The target was YhcF, a DNA-binding transcriptional regulator of the GntR family.

Target sequence: MELTVDPSDPLPPYEQVRRRLHDLITAGALADDERLPPVRQLAGDLGLAAGTVARAYKLLEEEGLLLTRRGAGTRVRRSAGAGPRGRLLGEQTATFVARARELGFTADEIRRAVDGAL

Starting binder: SKKSKISKLFLKMYLLSQLLEVLKKYPNLSKEEKKEAIEKIISKGEKILNKKKYLTDKDGKKIEFTEENREEVIKAVLKILKKELLKFAEKNN

This is the structural model for those sequences.
């Protein structure tokens, strides 16, 4: 069984890897804050050069779908699934929710307030 | 060659990718049809694992297959992965 990228696809290998991961993240198959394999481990499993997987991870980080932290590895950041625009919305939403919880509002109250403002 | 090993996390990602393709192609599957598709995907996972000499976990720790433990370890891994596939399929109704 072949687990590598499709050589008949005109897309470069790093873009094929990026697209597959993007789809898994945005569909919710990988949970928010879920840890991805280290670059070398995934590259070995796919039969690809480490640089190919590293480039895919970098592109996903630039899209706001992955976050790499020293000591914690690379993790899913699902709140920014729509790239820079979605990351901005996610950051504003997290700030709003944190402030509302500090004031004592429940999740249901927050939900209703957002629904009413739309 | 790395054909003698596989990581649990990679196998999970691969099987979820297979499920996602099925759900995209057939968006109106019943609950029973989703379970049947998952069984077929899990069977693919079993075939992959039966070709490997060892499995690595999320932290890179090796779990070597012996003749005595292979069947039990493979069943345990696939049971966990099946639960994850079922959970994902329910979330995407």
């Amino acid at each position: 069984m072949e687990l590598t990228v499709d050589p008949s696809d005109p897309l470069p290998p790093y873009e094929q890897v990026r697209r597959r991961l993007h789809d898994l993240i945005t569909a919710g198959a990988l949970a928010d804050d879920e840890r991805l394999p280290p670059v070398r481990q995934l590259a070995g499993d796919l039969g690809l050069a480490a640089g190919t997987v590293a480039r895919a991870y970098k592109l996903l980080e630039e899209e706001g779908l992955l976050l790499t932290r020293r000591g914690a590895g690379t993790r899913v950041r699902r709140s920014a699934g729509a790239g820079p625009r979605g990351r901005l919305l996610g950051e504003q939403t997290a700030t709003f929710v944190a402030r509302a919880r500090e004031l004592g509002f429940t999740a249901d109250e927050i939900r209703r307030a957002v629904d009413g403002a739309l | 060659s790395k054909k003698s090993k596989i990581s649990k996390l990679f196998l999970k990602m691969y099987l979820l990718s297979q499920l996602l393709e099925v759900l995209k192609k057939y968006p109106n599957l019943s609950k029973e049809e989703k379970k049947e598709a998952i069984e077929k995907i899990i069977s693919k996972g079993e075939k992959i694992l039966n070709k490997k000499k060892y499995l690595t976990d999320k932290d890179g720790k090796k779990i070597e297959f012996t003749e005595e433990n292979r069947e039990e370890v493979i069943k345990a891994v696939l049971k966990i992965l099946k639960k994850e596939l079922l959970k994902f399929a329910e979330k995407n109704n």

All structures and binding outcomes described here were predicted by computer, and none was measured.

## Candidate 1: Lys2 and Met13

The binder received asparagine in place of Lys2, a loop residue with no lasting contact, and isoleucine in place of Met13, which rested on target Pro37 from the first helix. Following these substitutions, the target was predicted to be bound less well than by the starting design, so both were dropped.

Asn2 grazed target Gly44, and Ile13 still met target Pro37. Branched isoleucine may have fitted less well than flexible methionine, though neither substitution was tested alone.

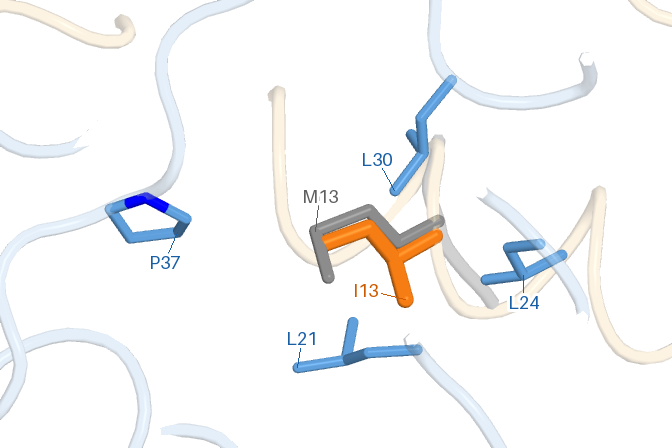
Isoleucine (orange) in place of Met13 (gray), with target Leu21, Leu24, Leu30 and Pro37 in blue. These views use one predicted model apiece and draw its polar contacts as dashes; the discussion ignores those that don't recur across predictions.

## Candidate 2: Ser4 and Thr56

Next came aspartate in place of Ser4, in a loop without a steady partner, and valine in place of Thr56, which brushed target Gln41 from the second strand. The pair was expected to improve binding, and this became the best design so far.

Neither position changed its contacts. Elsewhere, binder Ser7 gained a backbone hydrogen bond to target Asp45, binder Met13 reached target Leu30, and binder Asp59 formed a salt bridge with target Arg35. Valine favors strands, so it may have helped indirectly.

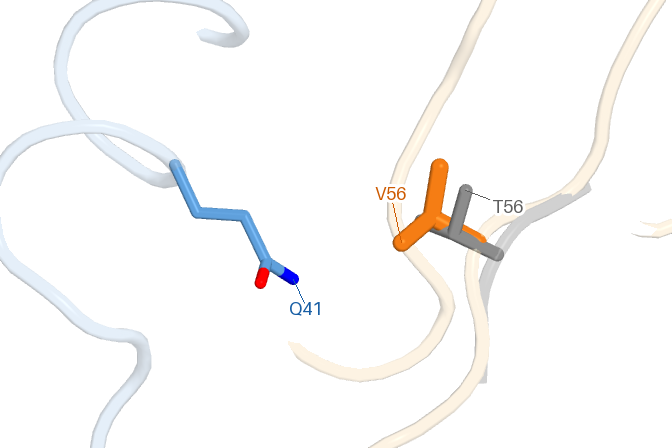
Valine in place of Thr56, beside target Gln41.

## Candidate 3: Ser17 and Leu20

The binder's first helix took glutamine in place of Ser17, which lay against target Arg20, and glutamate in place of Leu20, which covered target Asp23, Leu24 and Ala27. With these introduced, the computed verdict was severe impairment, and neither was kept.

No reliable bound arrangement emerged. Glutamate probably suited this patch poorly, bringing negative charge next to an aspartate and hydrophobic side chains.

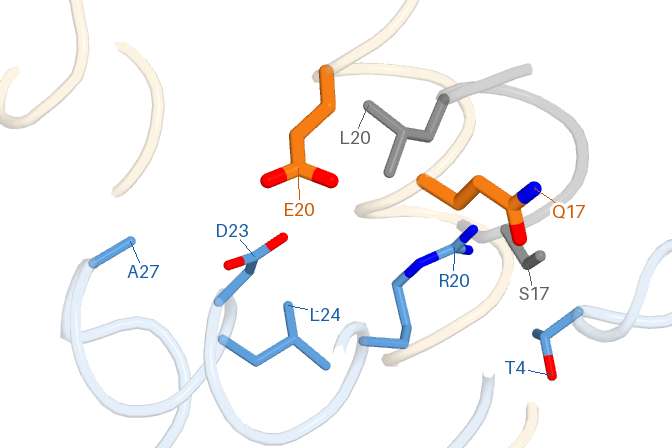
Glutamine in place of Ser17 and glutamate in place of Leu20, with target Arg20, Asp23, Leu24 and Ala27.

## Candidate 4: Lys2 and Ile48

This candidate had leucine in place of Lys2, which now grazed target Gly44, and arginine in place of Ile48, a second-helix residue then without a steady target contact. Following the change, modelled binding was far weaker than for the best design so far, which stood.

Leu2 found no partner, and Arg48 only skimmed target Met1, Glu2 and Asp45. Binder Glu21 gained a salt bridge to target Arg20, but binder Ser7 lost its packing on target Gln41 and its hydrogen bonding to target Asp45. A long, charged residue at a hydrophobic position may have shifted the binder.

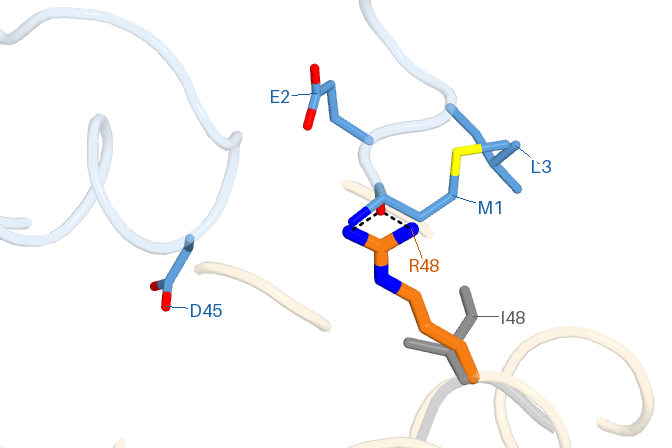
Arginine in place of Ile48 near target Met1, Glu2, Leu3 and Asp45, with the old binder overlaid on the new pose.

## Candidate 5: Ser7 and Lys52

Glutamine went in place of Ser7, which hydrogen-bonded to target Gln41 and Asp45 from the first strand, and arginine in place of Lys52, a loop residue with no regular contact. These substitutions were expected to weaken binding greatly and were discarded.

The binder could not be placed with confidence. Glutamine can also form hydrogen bonds, but its extra length probably did not fit where serine sat.

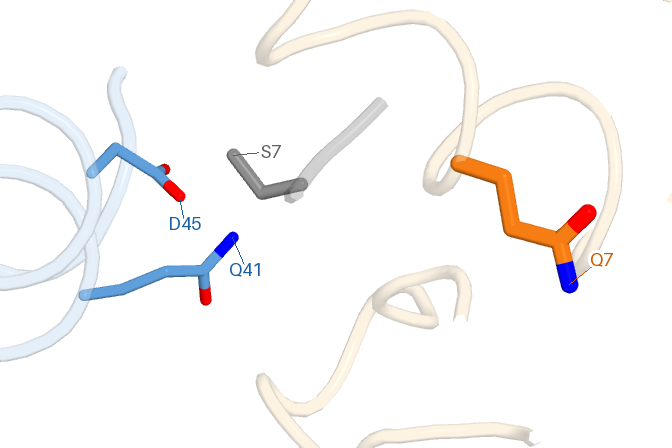
Glutamine in place of Ser7, overlaid on the earlier design's pose, with target Gln41 and Asp45.

## Candidate 6: Ser7 and Phe10

Here the binder carried arginine in place of both Ser7, the partner of target Gln41 and Asp45, and Phe10, which nestled against target Thr4, Leu42, Asp45 and Leu46 from the first helix. With both introduced, the predicted verdict was a large impairment, and the pair was rejected.

The complex was too uncertain to show contacts. Any attraction to target Asp45 presumably could not repay the loss of a small polar residue and a ring covering leucines.

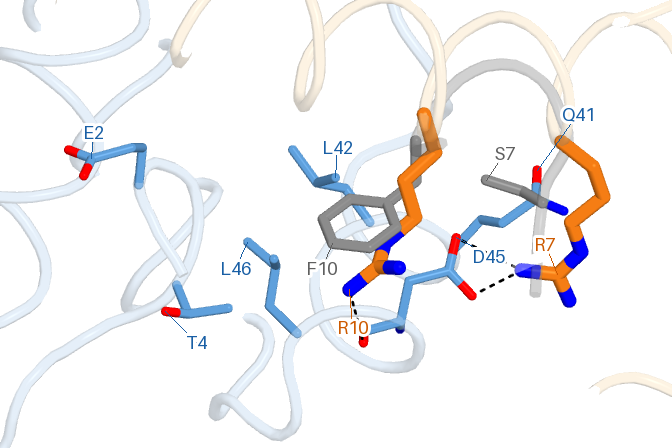
Arginine in place of Phe10 and Ser7, with target Gln41, Leu42, Asp45 and Leu46.

## Candidate 7: Ser17 and Lys24

The first helix received phenylalanine in place of both Ser17, next to target Arg20, and Lys24, which formed a salt bridge with target Asp23. Following these substitutions, the target was predicted to be bound far less well, and the best design so far stayed.

There was no dependable pose to inspect. The rings may have crowded this polar edge, and phenylalanine could not replace the lysine's charge.

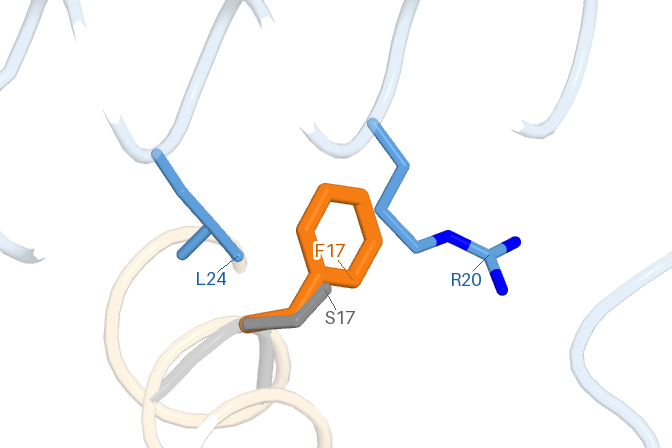
Phenylalanine in place of Ser17, overlaid on the earlier design's pose, with target Arg20 and Leu24.

## Candidate 8: Met13 and Tyr14

Isoleucine went in place of both Met13, which touched target Leu30 and Pro37, and its helix neighbor Tyr14, which touched target Thr4. This was expected to weaken binding sharply and was not carried forward.

Ile13 met target Leu21 and Pro37, Ile14 met target Leu3, and binder Ser17 reached target Leu24. However, binder Ser7 lost its backbone bond to target Asp45, and binder Asp59 its bridge to target Arg35. Adjacent branched residues may have altered how the helix sat.

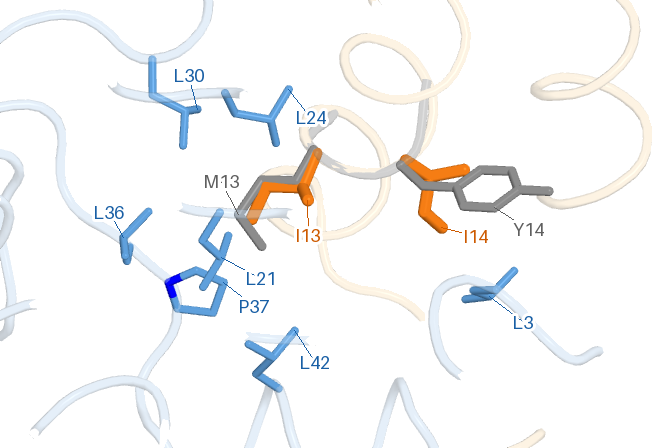
Isoleucine in place of Met13 and Tyr14, with target Leu3, Leu21, Leu30 and Pro37.

## Candidate 9: Phe88 and Asn92

The binder took isoleucine in place of Phe88, which spanned target Ala27, Gly28 and Ala29 from the third helix, and valine in place of Asn92, a loop residue grazing target Ala27. With these introduced, the computed verdict was major impairment, so both were dropped.

Ile88 reached only target Ala29, and Val92 had no lasting contact. Binder Leu20 slipped off target Asp23, and the backbone bond of binder Ser7 and salt bridge of binder Asp59 again disappeared. A broad ring probably covered these small target residues better.

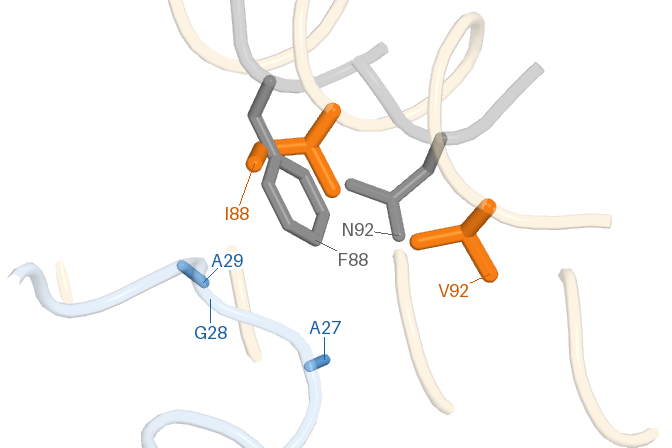
Isoleucine in place of Phe88 and valine in place of Asn92, with target Ala27, Gly28 and Ala29.

## Candidate 10: Ser17 and Leu20

This candidate put methionine in place of Ser17, beside target Arg20, and tryptophan in place of Leu20, over target Asp23, Leu24 and Ala27. Following the change, predicted binding fell far below that of the best design so far, which was retained.

No trustworthy complex was found. Both replacements were hydrophobic but larger, suggesting that this part of the helix had little spare room.

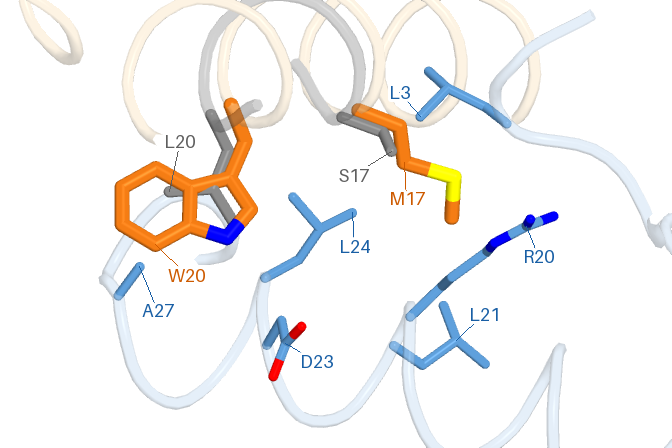
Tryptophan in place of Leu20 and methionine in place of Ser17, with target Arg20, Asp23, Leu24 and Ala27.

## Candidate 11: Lys12 and Lys52

Arginine went in place of Lys12, the first-helix salt-bridge partner of target Glu34, and glutamate in place of Lys52, in a loop with no steady contact. The pair was expected to weaken binding and was set aside.

Arg12 kept the bridge, and binder Lys3 gained a hydrogen bond to the backbone of target Asp45. Yet binder Ser7 lost its backbone bond to that residue, and binder Met13 left target Leu30. Those losses may have outweighed the gain.

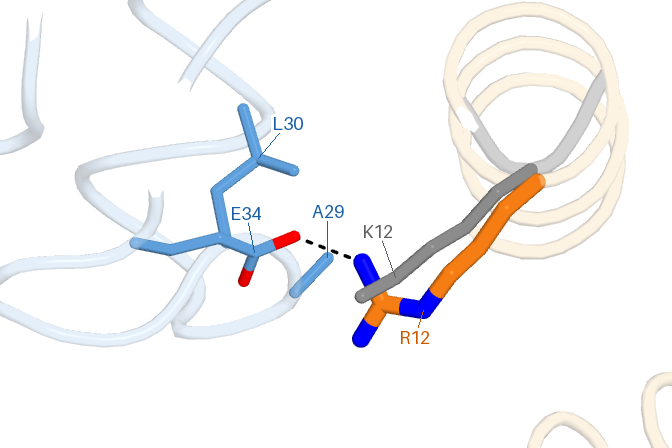
Arginine in place of Lys12, with target Ala29, Leu30 and Glu34.

## Candidate 12: Met13 and Lys58

The binder received tyrosine in place of Met13, which lay on target Leu30 and Pro37, and glutamate in place of Lys58, a loop residue with a backbone hydrogen bond to target Arg35. With both introduced, the modelled verdict was severe impairment, and neither was kept.

The binder's position became uncertain. A rigid ring may not have fitted methionine's space, although the charge reversal could also have mattered.

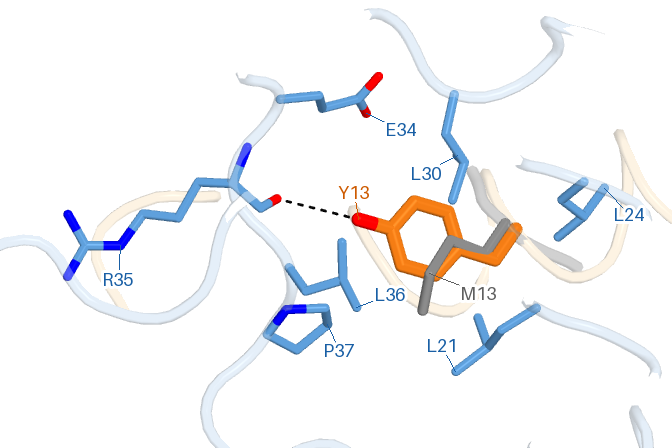
Tyrosine in place of Met13, with target Leu21, Leu24, Leu30 and Pro37.

## Candidate 13: Glu21 and Asn92

Next came aspartate in place of Glu21, a first-helix residue without a steady partner, and tryptophan in place of Asn92, which brushed target Ala27. Following these substitutions, the target was predicted to be bound better, making this the best design so far.

Asp21 formed a salt bridge with target Arg20, while Trp92 only skimmed target Ala27. The shorter acid plausibly positioned its charge better, but its contribution was not isolated.

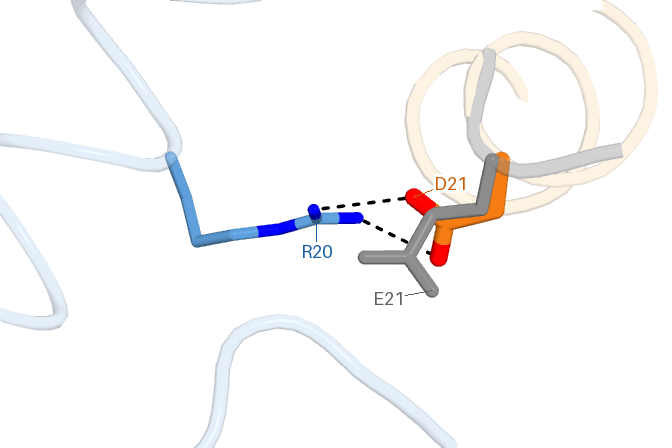
Aspartate in place of Glu21, beside target Arg20.

## Candidate 14: Lys5 and Leu9

Glutamate went in place of Lys5, which grazed target Asp45 from the first strand, and glycine in place of Leu9, which rested on target Pro37 from the first helix. The pair was expected to improve binding, and both joined the best design so far.

Glu5 lightly touched target Gln41 and Asp45, Gly9 scarcely reached target Pro37, and binder Val56 settled against target Gln41. Removing bulk may have eased the fit, but the contacts offered no clear explanation.

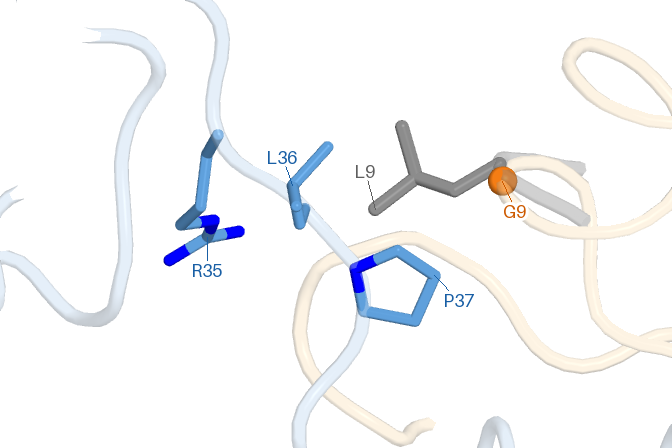
Glycine in place of Leu9, with target Arg35, Leu36 and Pro37.

## Candidate 15: Lys2 and Tyr14

The binder took asparagine in place of Lys2, which brushed target Gly44, and phenylalanine in place of Tyr14, now only skimming target Met1, Leu3 and Thr4. With these introduced, the computed verdict was essentially no change, and they were not adopted.

Asn2 lay against target Gly44 with a hydrogen bond between their backbones, and Phe14 grazed target Glu2 and Leu3. The apparent tolerance of Asn2 pointed to Ile13 as the likelier problem in the first candidate.

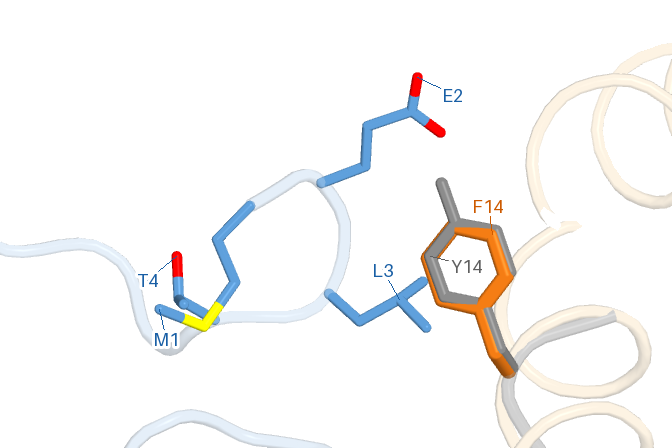
Phenylalanine in place of Tyr14, with target Met1, Glu2, Leu3 and Thr4.

## Candidate 16: Tyr14 and Lys24

Phenylalanine in place of Tyr14, at the target's N-terminus, was now paired with arginine in place of Lys24, the partner of target Asp23. Following the change, the target was predicted to be bound about as well as by the best design so far, which stayed.

Phe14 again grazed target Glu2 and Leu3. Arg24 leaned on target Asp23 and kept the salt bridge, but approached target Arg20, whose like charge may have offset any benefit.

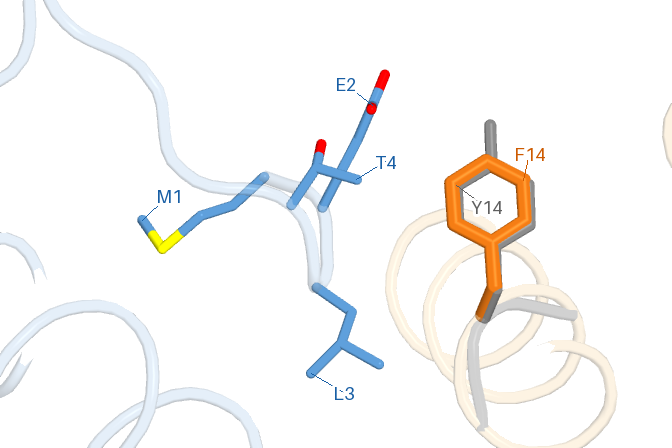
Phenylalanine in place of Tyr14, beside target Met1 through Thr4.

## Candidate 17: Ile6 and Phe10

Methionine went in place of Ile6, which brushed target Asp45 from the first strand, and tryptophan in place of Phe10, which covered target Leu3, Leu42, Asp45 and Leu46. These were expected to leave binding much as it was, and were not kept.

Met6 made the same light contact, and Trp10 held target Leu42, Asp45 and Leu46. At target Gln41, binder Asp57 gained a backbone hydrogen bond while binder Val56 lost its packing. The patch seemed to accept a larger ring.

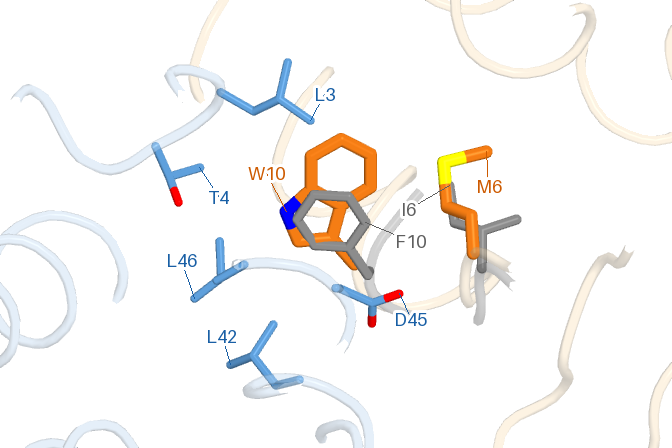
Tryptophan in place of Phe10 and methionine in place of Ile6, with target Leu3, Leu42, Asp45 and Leu46.

## The resulting design

Candidate 14 was the overall best, with predicted binding far better than at the start and a confidently modelled interface. It carried the new residues Asp4, Glu5, Gly9, Asp21, Val56 and Trp92.

Final binder: SKKDEISKGFLKMYLLSQLLDVLKKYPNLSKEEKKEAIEKIISKGEKILNKKKYLVDKDGKKIEFTEENREEVIKAVLKILKKELLKFAEKWN

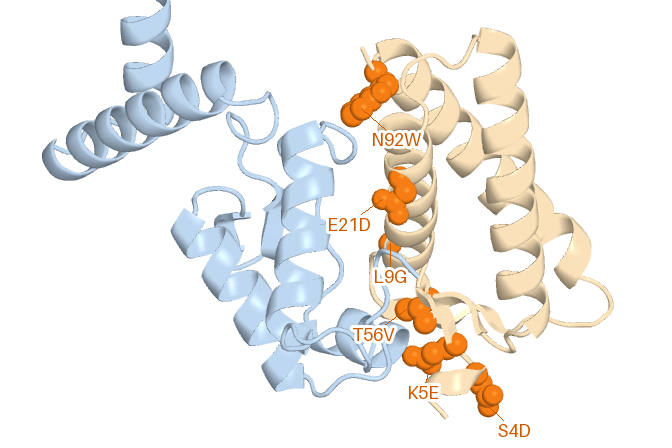
The whole final complex, with the target pale blue, the binder pale orange and side chains that differ from the start as orange spheres.

## What this target wants

The predictions favored a hydrophobic center of well-matched shapes. Binder position 10 suited an aromatic ring over target Leu42 and Leu46, and position 13 a flexible methionine among target Leu3, Leu24, Leu30, Pro37 and Leu42. Binder Leu16 and Leu20 covered target Ala29 and Leu24 respectively, while binder Phe88 spanned target Ala27 to Ala29.

Around that center, they favored small polar residues and complementary charges. Binder Ser7, Ser17 and Gln18 hydrogen-bonded to target Asp45, Arg20 and Glu2, in that order. Positive side chains at binder positions 12 and 24 met target Glu34 and Asp23, and aspartates at 21 and 59 met target Arg20 and Arg35.

Because substitutions came in pairs, lessons about single positions remained inferences. Still, the predictions argued against enlarging binder Ser7 or Ser17, putting charge at 10, 20 or 48, using isoleucine or tyrosine at 13, crowding position 20, or giving up the ring at 88.